The target is a bacterial biotin/lipoyl-binding carrier protein, or one domain of it: MSKTLHTELAASVFKIHVSPGDRLDAGDTVATLESMKMEIPIVAEVACRIDEILVEEGDIVDEGDAVARWSGC

The starting design is a helical minibinder of 82 residues: SPYERIMEYFLENPITEESFLEELRAAERFLRSGASKEQVELAERFLEKLAEFAKENPELAEKYQEEIIRVLRAYHRFAAAQ

The predicted pose of the binder on its target:
Amino acid sequence: MSKTLHTELAASVFKIHVSPGDRLDAGDTVATLESMKMEIPIVAEVACRIDEILVEEGDIVDEGDAVARWSGC
Amino acid sequence: SPYERIMEYFLENPITEESFLEELRAAERFLRSGASKEQVELAERFLEKLAEFAKENPELAEKYQEEIIRVLRAYHRFAAAQ
Repeated sequence: MSKTLHTELAASVFKIHVSPGDRLDAGDTVATLESMKMEIPIVAEVACRIDEILVEEGDIVDEGDAVARWSGC
Repeated sequence: SPYERIMEYFLENPITEESFLEELRAAERFLRSGASKEQVELAERFLEKLAEFAKENPELAEKYQEEIIRVLRAYHRFAAAQ
């Protein structure tokens, strides 16, 4: 069952820590966003596999934009 | 406004470990109260100060990350509405 990970705020994509196919544990960082000079990590909520990365480093995202697709392990 | 005076007080004083959560909550309330363009500049000064404090105090920034996100979201929603 594939799910979409969304950003909670307008930001730029500072760093992407994962690649398609990666398996993550809960709390592992997927990406780091930057807003107003503050770095905001987006983390996996549960153990999962990354199916797709929907953004690139340097992208500008808005609240609710899709960052990655993932599935439960 | 009462929210503006609170923000001015916090800008004149250093952020401390004891005041951090209260300052985040005050900033969120200020921005959600429908801040004017002039008042948004006040919020931007606070956010610069907050960014510096968060960089110097990463454990506190992690602890209150949800509150930081709320402030940033309120700021961007207000800025987008202008």

The site on the target is largely hydrophobic, built from Leu9, Ala10, Met36, Met38, Ile40 and Pro41, along with polar Ser35, basic Lys37 and acidic Glu8 and Glu63. The binder meets it with helices 3 and 4, and every swap below is made in the binder. All structures and binding effects here are computed, not measured in a laboratory.

## Position 54

What does serine in place of Ala54 do? The swap is predicted to be neutral. This helix 3 alanine has no consistent contact with the target, and serine only grazes the target's Met38, apparently too lightly to matter. The starting design stays.

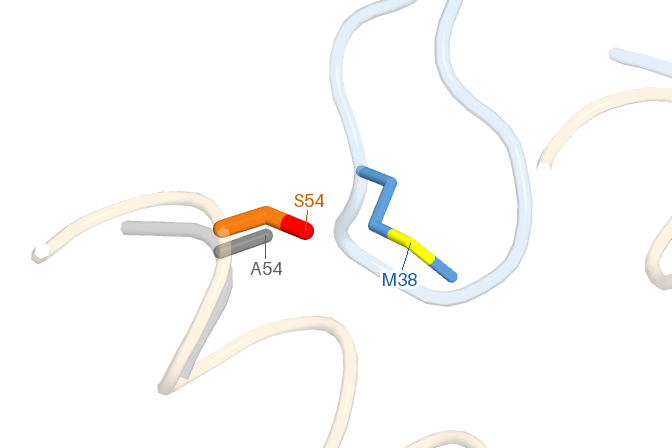
Serine in place of Ala54 near the target's Met38, with the old side chain gray, the new one orange and target residues blue. Each close-up shows one of several predicted models, with close polar atoms joined by dashes; the text counts only contacts that most of the models share.

## Positions 69, 73 and 77

How does helix 4 fare with valine in place of Ile69, tyrosine in place of Arg73 and asparagine in place of Arg77? Predicted affinity falls sharply, and no reliable bound structure emerges. Ile69 normally rests on the target's Ile40, Arg73 forms salt bridges with its Glu8 and Glu63, and Arg77 also pairs with Glu63. Removing both positive charges beside these acids is a plausible cause, though the swaps cannot be separated.

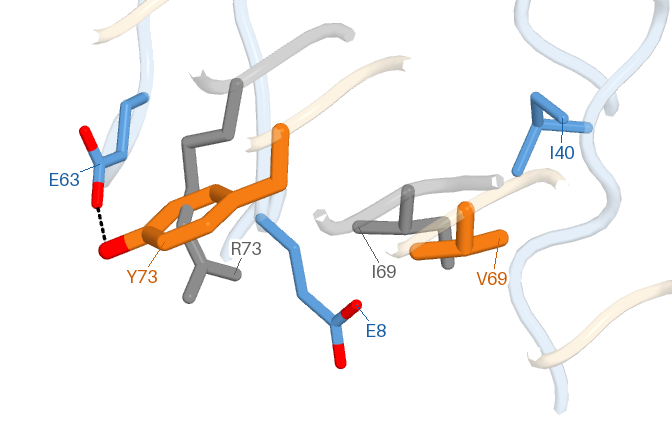
Tyrosine in place of Arg73 and valine in place of Ile69, with the target's Glu8, Ile40 and Glu63.

## Position 69

What about arginine in place of Ile69? Predicted binding is weaker. The arginine still lies against the target's Ile40 and gains a salt bridge to Glu8, while the binder's Arg73 loses its bridge to Glu63. The new charge pair may not repay the loss of a compact, hydrophobic partner for Ile40.

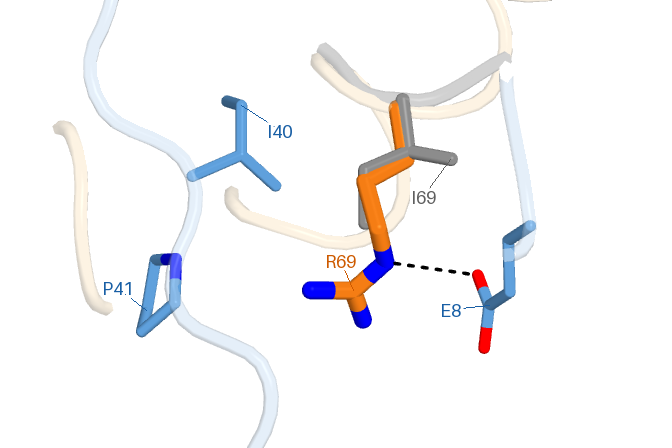
Arginine in place of Ile69, with the target's Glu8, Ile40 and Pro41.

## Positions 50, 65 and 75

What happens with glutamate in place of both Leu50 and Gln65, and arginine in place of Tyr75? The set is predicted to be strongly deleterious, with no trustworthy model of the complex. The original residues cover the target's Met38, Pro41 and Met36, respectively. Charged groups give up favorable contact with water when buried, so they probably suit these nonpolar partners poorly.

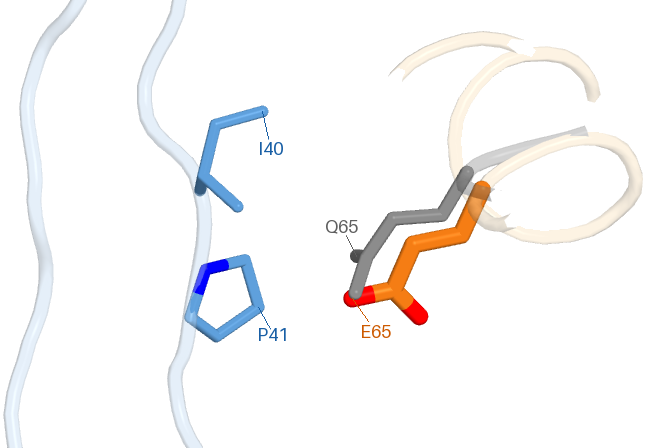
Glutamate in place of Gln65, laid onto the earlier design's pose, with the target's Ile40 and Pro41.

## Positions 50, 51 and 68

Next, what comes of arginine in place of Leu50, valine in place of Ala51 and methionine in place of Ile68? Predicted affinity drops steeply. Val51 and Met68 press on the target's Met38, which their predecessors only brushed, but Arg50 gives up leucine's contact with it. The binder's Leu72 also loses touch with the target's Ser35 and Ile40, suggesting that the rearrangement disturbs the central fit.

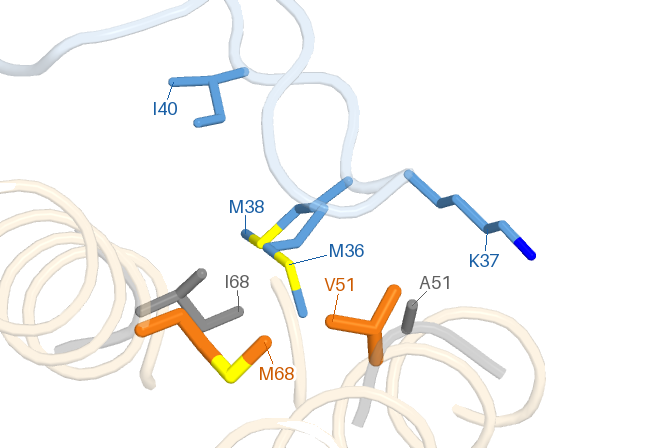
Valine in place of Ala51 and methionine in place of Ile68, with the target's Met36, Lys37, Met38 and Ile40.

## Position 65

What does leucine in place of Gln65 do? It is predicted to strengthen binding. Glutamine touches only the target's Pro41, whereas leucine lies against both Pro41 and Ile40. Covering this hydrophobic patch with a nonpolar side chain is the likely benefit, and it comes even though the binder's Arg73 loses its salt bridge to Glu63. This mutant becomes the best design so far, and Leu65 is carried forward.

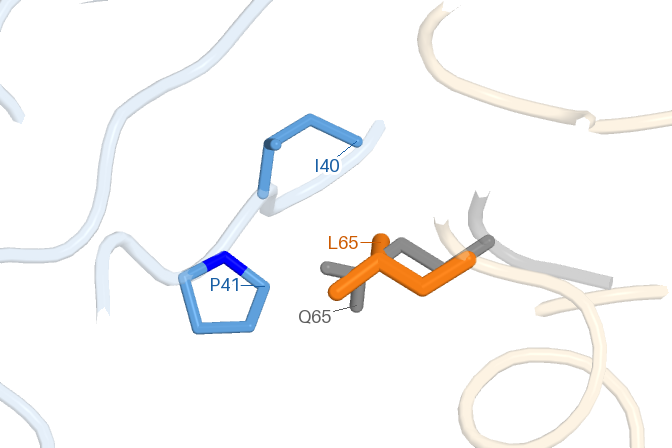
Leucine in place of Gln65, with the target's Ile40 and Pro41.

## Positions 50, 68 and 73

How does the binder respond to tryptophan in place of Leu50, leucine in place of Ile68 and histidine in place of Arg73? Predicted binding is much weaker, and its placement becomes uncertain. In the best design so far, Arg73 holds the target's Glu8 by a salt bridge and a backbone hydrogen bond while leaning on Glu63. Shorter, mostly uncharged histidine is unlikely to match that, and tryptophan may crowd the target's Met38.

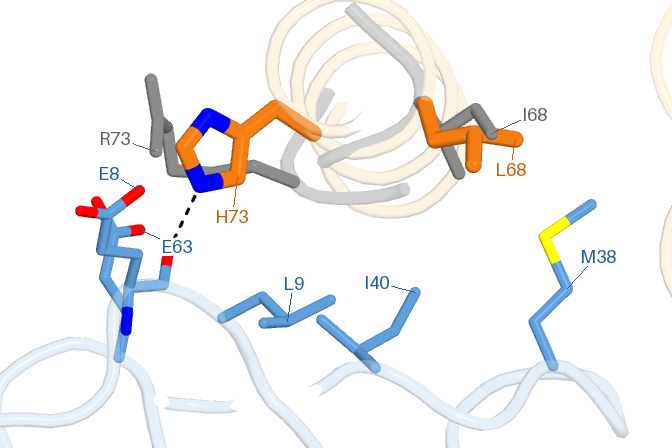
Histidine in place of Arg73 and leucine in place of Ile68, with the target's Glu8, Leu9, Met38, Ile40 and Glu63.

## Positions 65, 75 and 77

What follows from phenylalanine in place of Leu65, histidine in place of Tyr75 and serine in place of Arg77? Predicted affinity falls a long way, leaving no dependable bound model. The swaps alter the packing over the target's Ile40, Pro41 and Met36 and remove the charge that pairs with its Glu63. Any of these could contribute.

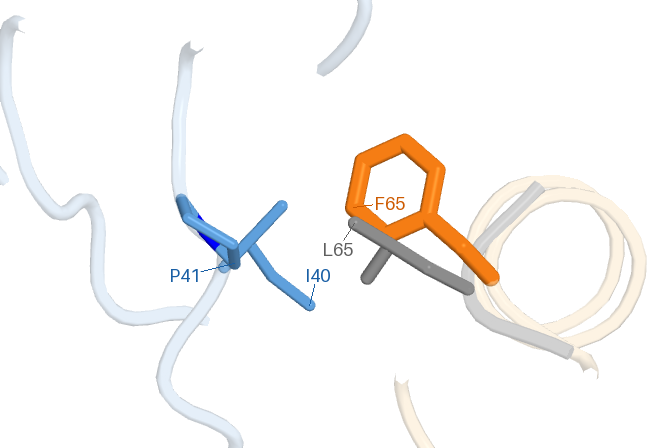
Phenylalanine in place of Leu65, with the target's Ile40 and Pro41.

## Position 65 again

What about serine in place of Leu65? This is predicted to weaken binding greatly. Serine keeps no stable hold on the target's Ile40 or Pro41, and the binder's Ile69 loses a contact with the target's Glu8. Together with the glutamine comparison, this suggests that the position needs both reach and hydrophobicity.

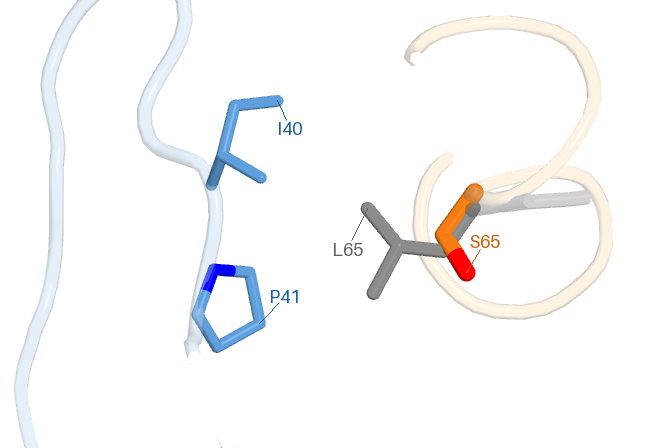
Serine in place of Leu65, with the target's Ile40 and Pro41.

## Positions 47, 50 and 73

What is the effect of alanine in place of Leu47, methionine in place of Leu50 and glutamate in place of Arg73? The combination is predicted to be highly deleterious, and the binder finds no convincing position. Alanine offers less surface to the target's Met36, methionine changes the fit against Met38, and glutamate brings negative charge toward Glu8 and Glu63. Their individual shares are unclear.

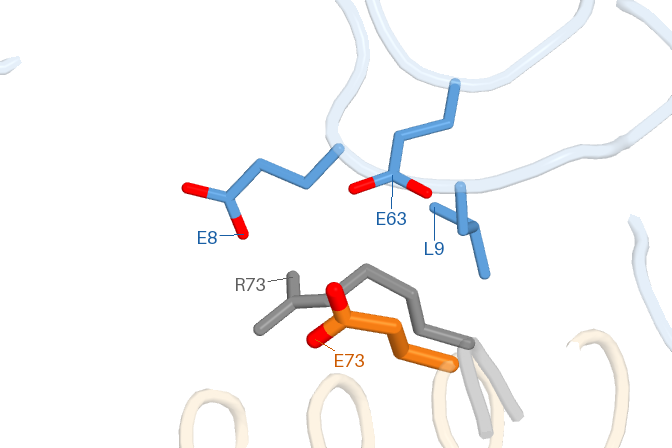
Glutamate in place of Arg73, with the target's Glu8, Leu9 and Glu63.

## Position 73

What does asparagine in place of Arg73 do? Predicted affinity falls. Asparagine keeps the hydrogen bond to the backbone of the target's Glu8 and picks up a contact with Leu9, but the Glu8 salt bridge and the packing against Glu63 disappear. Hydrogen bonding seems to supply only part of what the long, charged arginine offers.

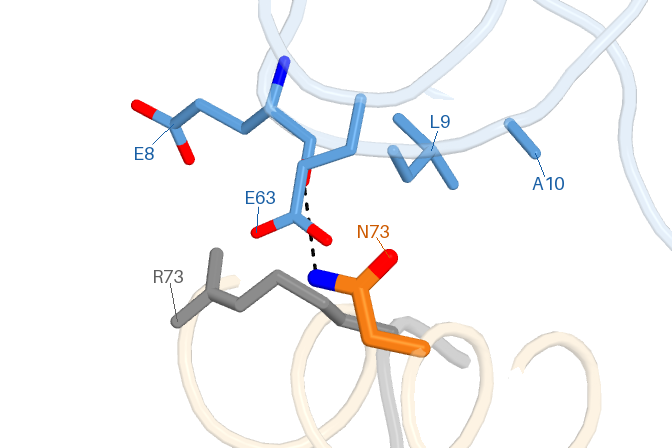
Asparagine in place of Arg73, with the target's Glu8, Leu9, Ala10 and Glu63.

## Position 73 again

And glutamate in place of Arg73, on its own? Predicted binding is far weaker. The bonds to the target's Glu8 vanish, and the new carboxylate sits near the equally negative Glu63. The order at this position fits simple electrostatics: positive arginine does best, neutral asparagine worse and negative glutamate worst.

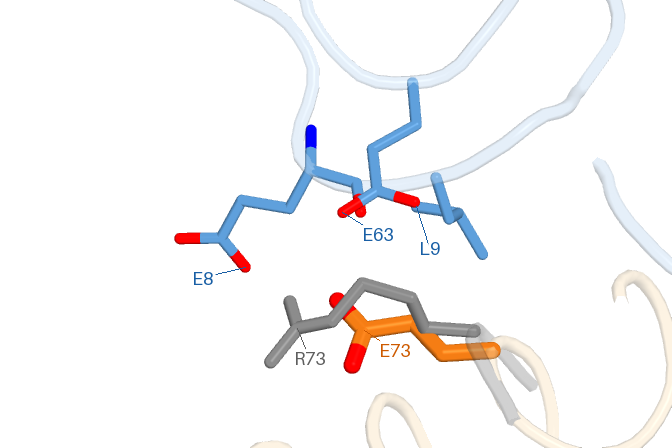
Glutamate in place of Arg73 as a single swap, with the target's Glu8, Leu9 and Glu63.

## Positions 51, 65 and 77

How does the design fare with proline in place of Ala51, phenylalanine in place of Leu65 and leucine in place of Arg77? Predicted affinity plunges, and the bound arrangement is in doubt. Ala51 now nestles against the target's Met38, and proline could distort helix 3 there. Leucine also cannot keep the salt bridge to the target's Glu63. Phenylalanine again comes with other swaps, so its own effect is unknown.

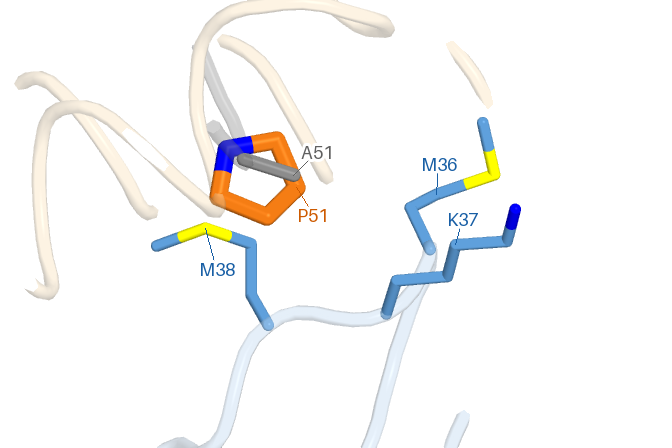
Proline in place of Ala51, with the target's Met36, Lys37 and Met38.

## Positions 47, 75 and 76

What happens with glutamine in place of Leu47, methionine in place of Tyr75 and tyrosine in place of His76? They are predicted to weaken binding severely. All three new residues touch the target's Met36, and Gln47 adds a hydrogen bond to its backbone. Tyr76 still lies on the target's Ala10, but lacks histidine's hydrogen bonds to the Ala10 backbone and to Ser35. Losing those anchors may outweigh the new contacts, though no mutant isolates this.

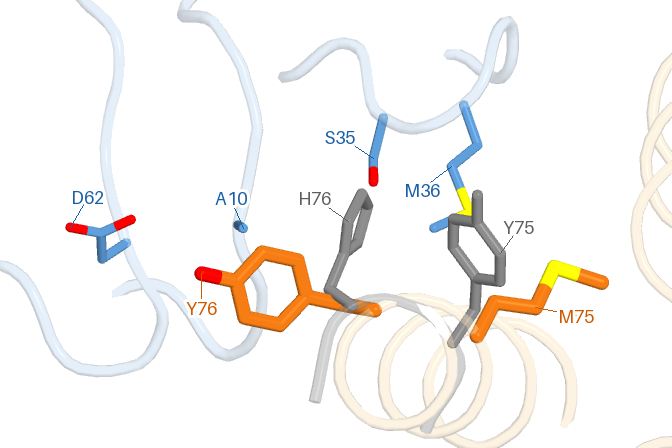
Tyrosine in place of His76 and methionine in place of Tyr75, with the target's Ala10, Ser35, Met36 and Asp62.

## Positions 50, 73 and 77

What comes of isoleucine in place of Leu50, asparagine in place of Arg73 and histidine in place of Arg77? Predicted binding is weaker. Ile50 keeps the contact with the target's Met38, Asn73 again hydrogen-bonds to the Glu8 backbone without a salt bridge, and His77 reaches Glu63 through a hydrogen bond instead of a charge pair. Asn73 alone also lowers predicted affinity, so it may explain much of the decline.

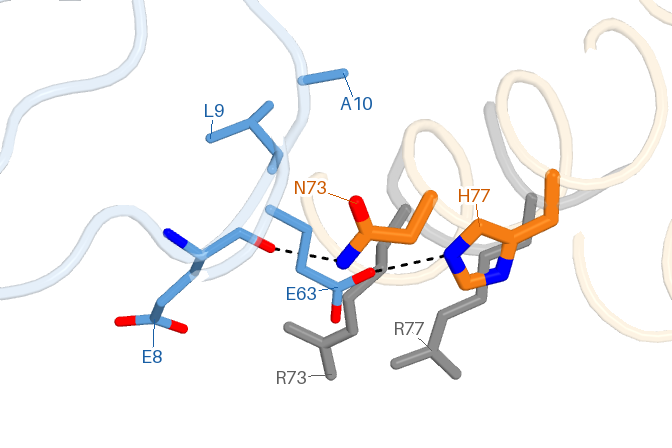
Asparagine in place of Arg73 and histidine in place of Arg77, with the target's Glu8, Leu9, Ala10 and Glu63.

## Positions 65, 68 and 72

What about isoleucine in place of both Leu65 and Leu72, with aspartate in place of Ile68? This is predicted to be very deleterious, with no credible docked structure. Leu72 sits at the heart of the interface, among the target's Leu9, Ser35, Met36, Met38 and Ile40. Isoleucine branches closer to the backbone and may fit there poorly, while aspartate brings a charge near nonpolar Met38 and Ile40.

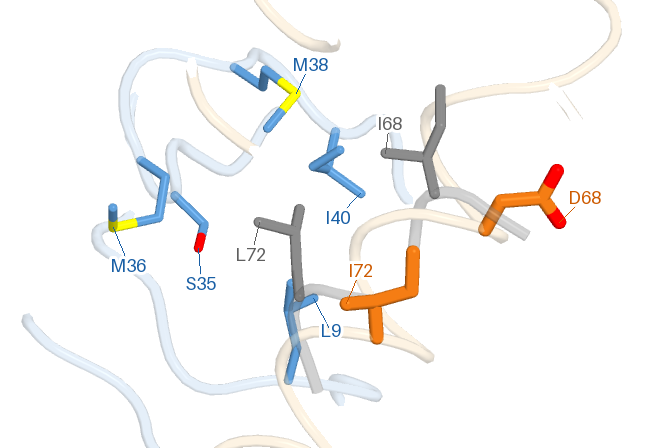
Isoleucine in place of Leu72 and aspartate in place of Ile68, laid onto the earlier design's pose, with the target's Leu9, Ser35, Met36, Met38 and Ile40.

## Positions 30, 65 and 66

What is the effect of valine in place of Phe30, glutamine in place of Leu65 and arginine in place of Glu66? Predicted affinity goes down. Positions 30 and 66 make no lasting target contact before or after. Gln65 keeps the target's Pro41 but lets go of Ile40, consistent with the earlier preference for leucine. The binder's Arg73 also shifts its salt bridge from Glu8 to Glu63.

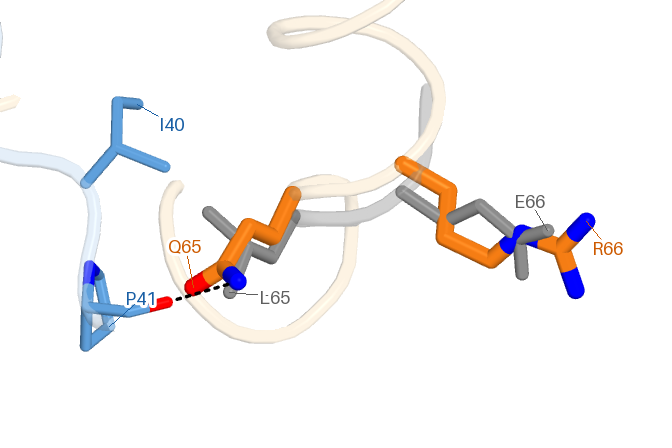
Glutamine in place of Leu65 and arginine in place of Glu66, with the target's Ile40 and Pro41.

## Positions 15, 35 and 78

What happens with methionine in place of Ile15, serine in place of the binder's Ala35 and leucine in place of Phe78? Predicted affinity rises, and all three swaps are kept. Positions 15 and 35 lie in loops and 78 in helix 4, and none consistently touches the target before or after. Contacts therefore do not explain the gain, and no single swap can take the credit.

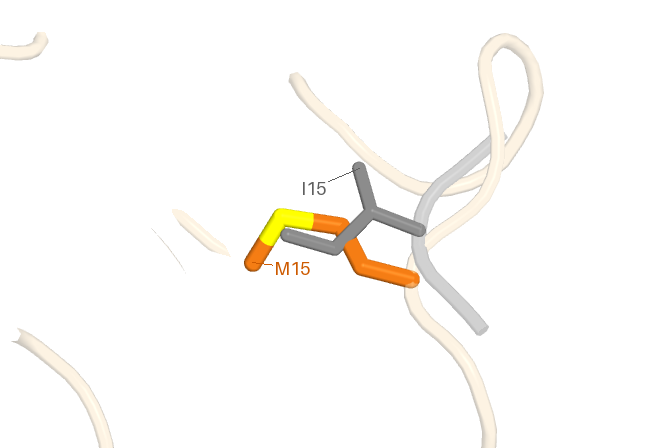
Methionine in place of Ile15, with no target residue close enough to be drawn.

The best design overall combines Leu65 with Met15, Ser35 and Leu78. Its interface is confidently modelled, and its predicted binding is much stronger than that of the starting design.

Its sequence is: SPYERIMEYFLENPMTEESFLEELRAAERFLRSGSSKEQVELAERFLEKLAEFAKENPELAEKYLEEIIRVLRAYHRLAAAQ

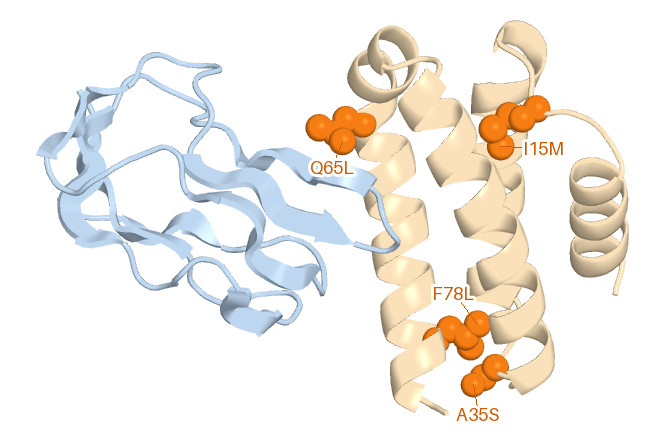
The whole final complex, with the target pale blue, the binder pale orange and side chains that differ from the start as orange spheres.

The predictions favor a binder that covers this target's hydrophobic surface and meets its acids with positive charge. Single swaps give the clearest preferences: leucine at binder position 65 over the target's Ile40 and Pro41, isoleucine rather than arginine at 69 beside Ile40, and arginine at 73 against Glu8 and Glu63.

The rest is inferred from contacts and combined swaps. The models favor keeping Leu72 at the center, Leu47 and Tyr75 on the target's Met36, and Leu50 and Ala51 on its Met38. His76 supplies hydrogen bonds to the target's Ala10 and Ser35, and Arg77 pairs with its Glu63. The predictions argue against small or polar residues at 65, neutral or especially negative charge at 73, and, more tentatively, charges on the hydrophobic face or proline within helix 3.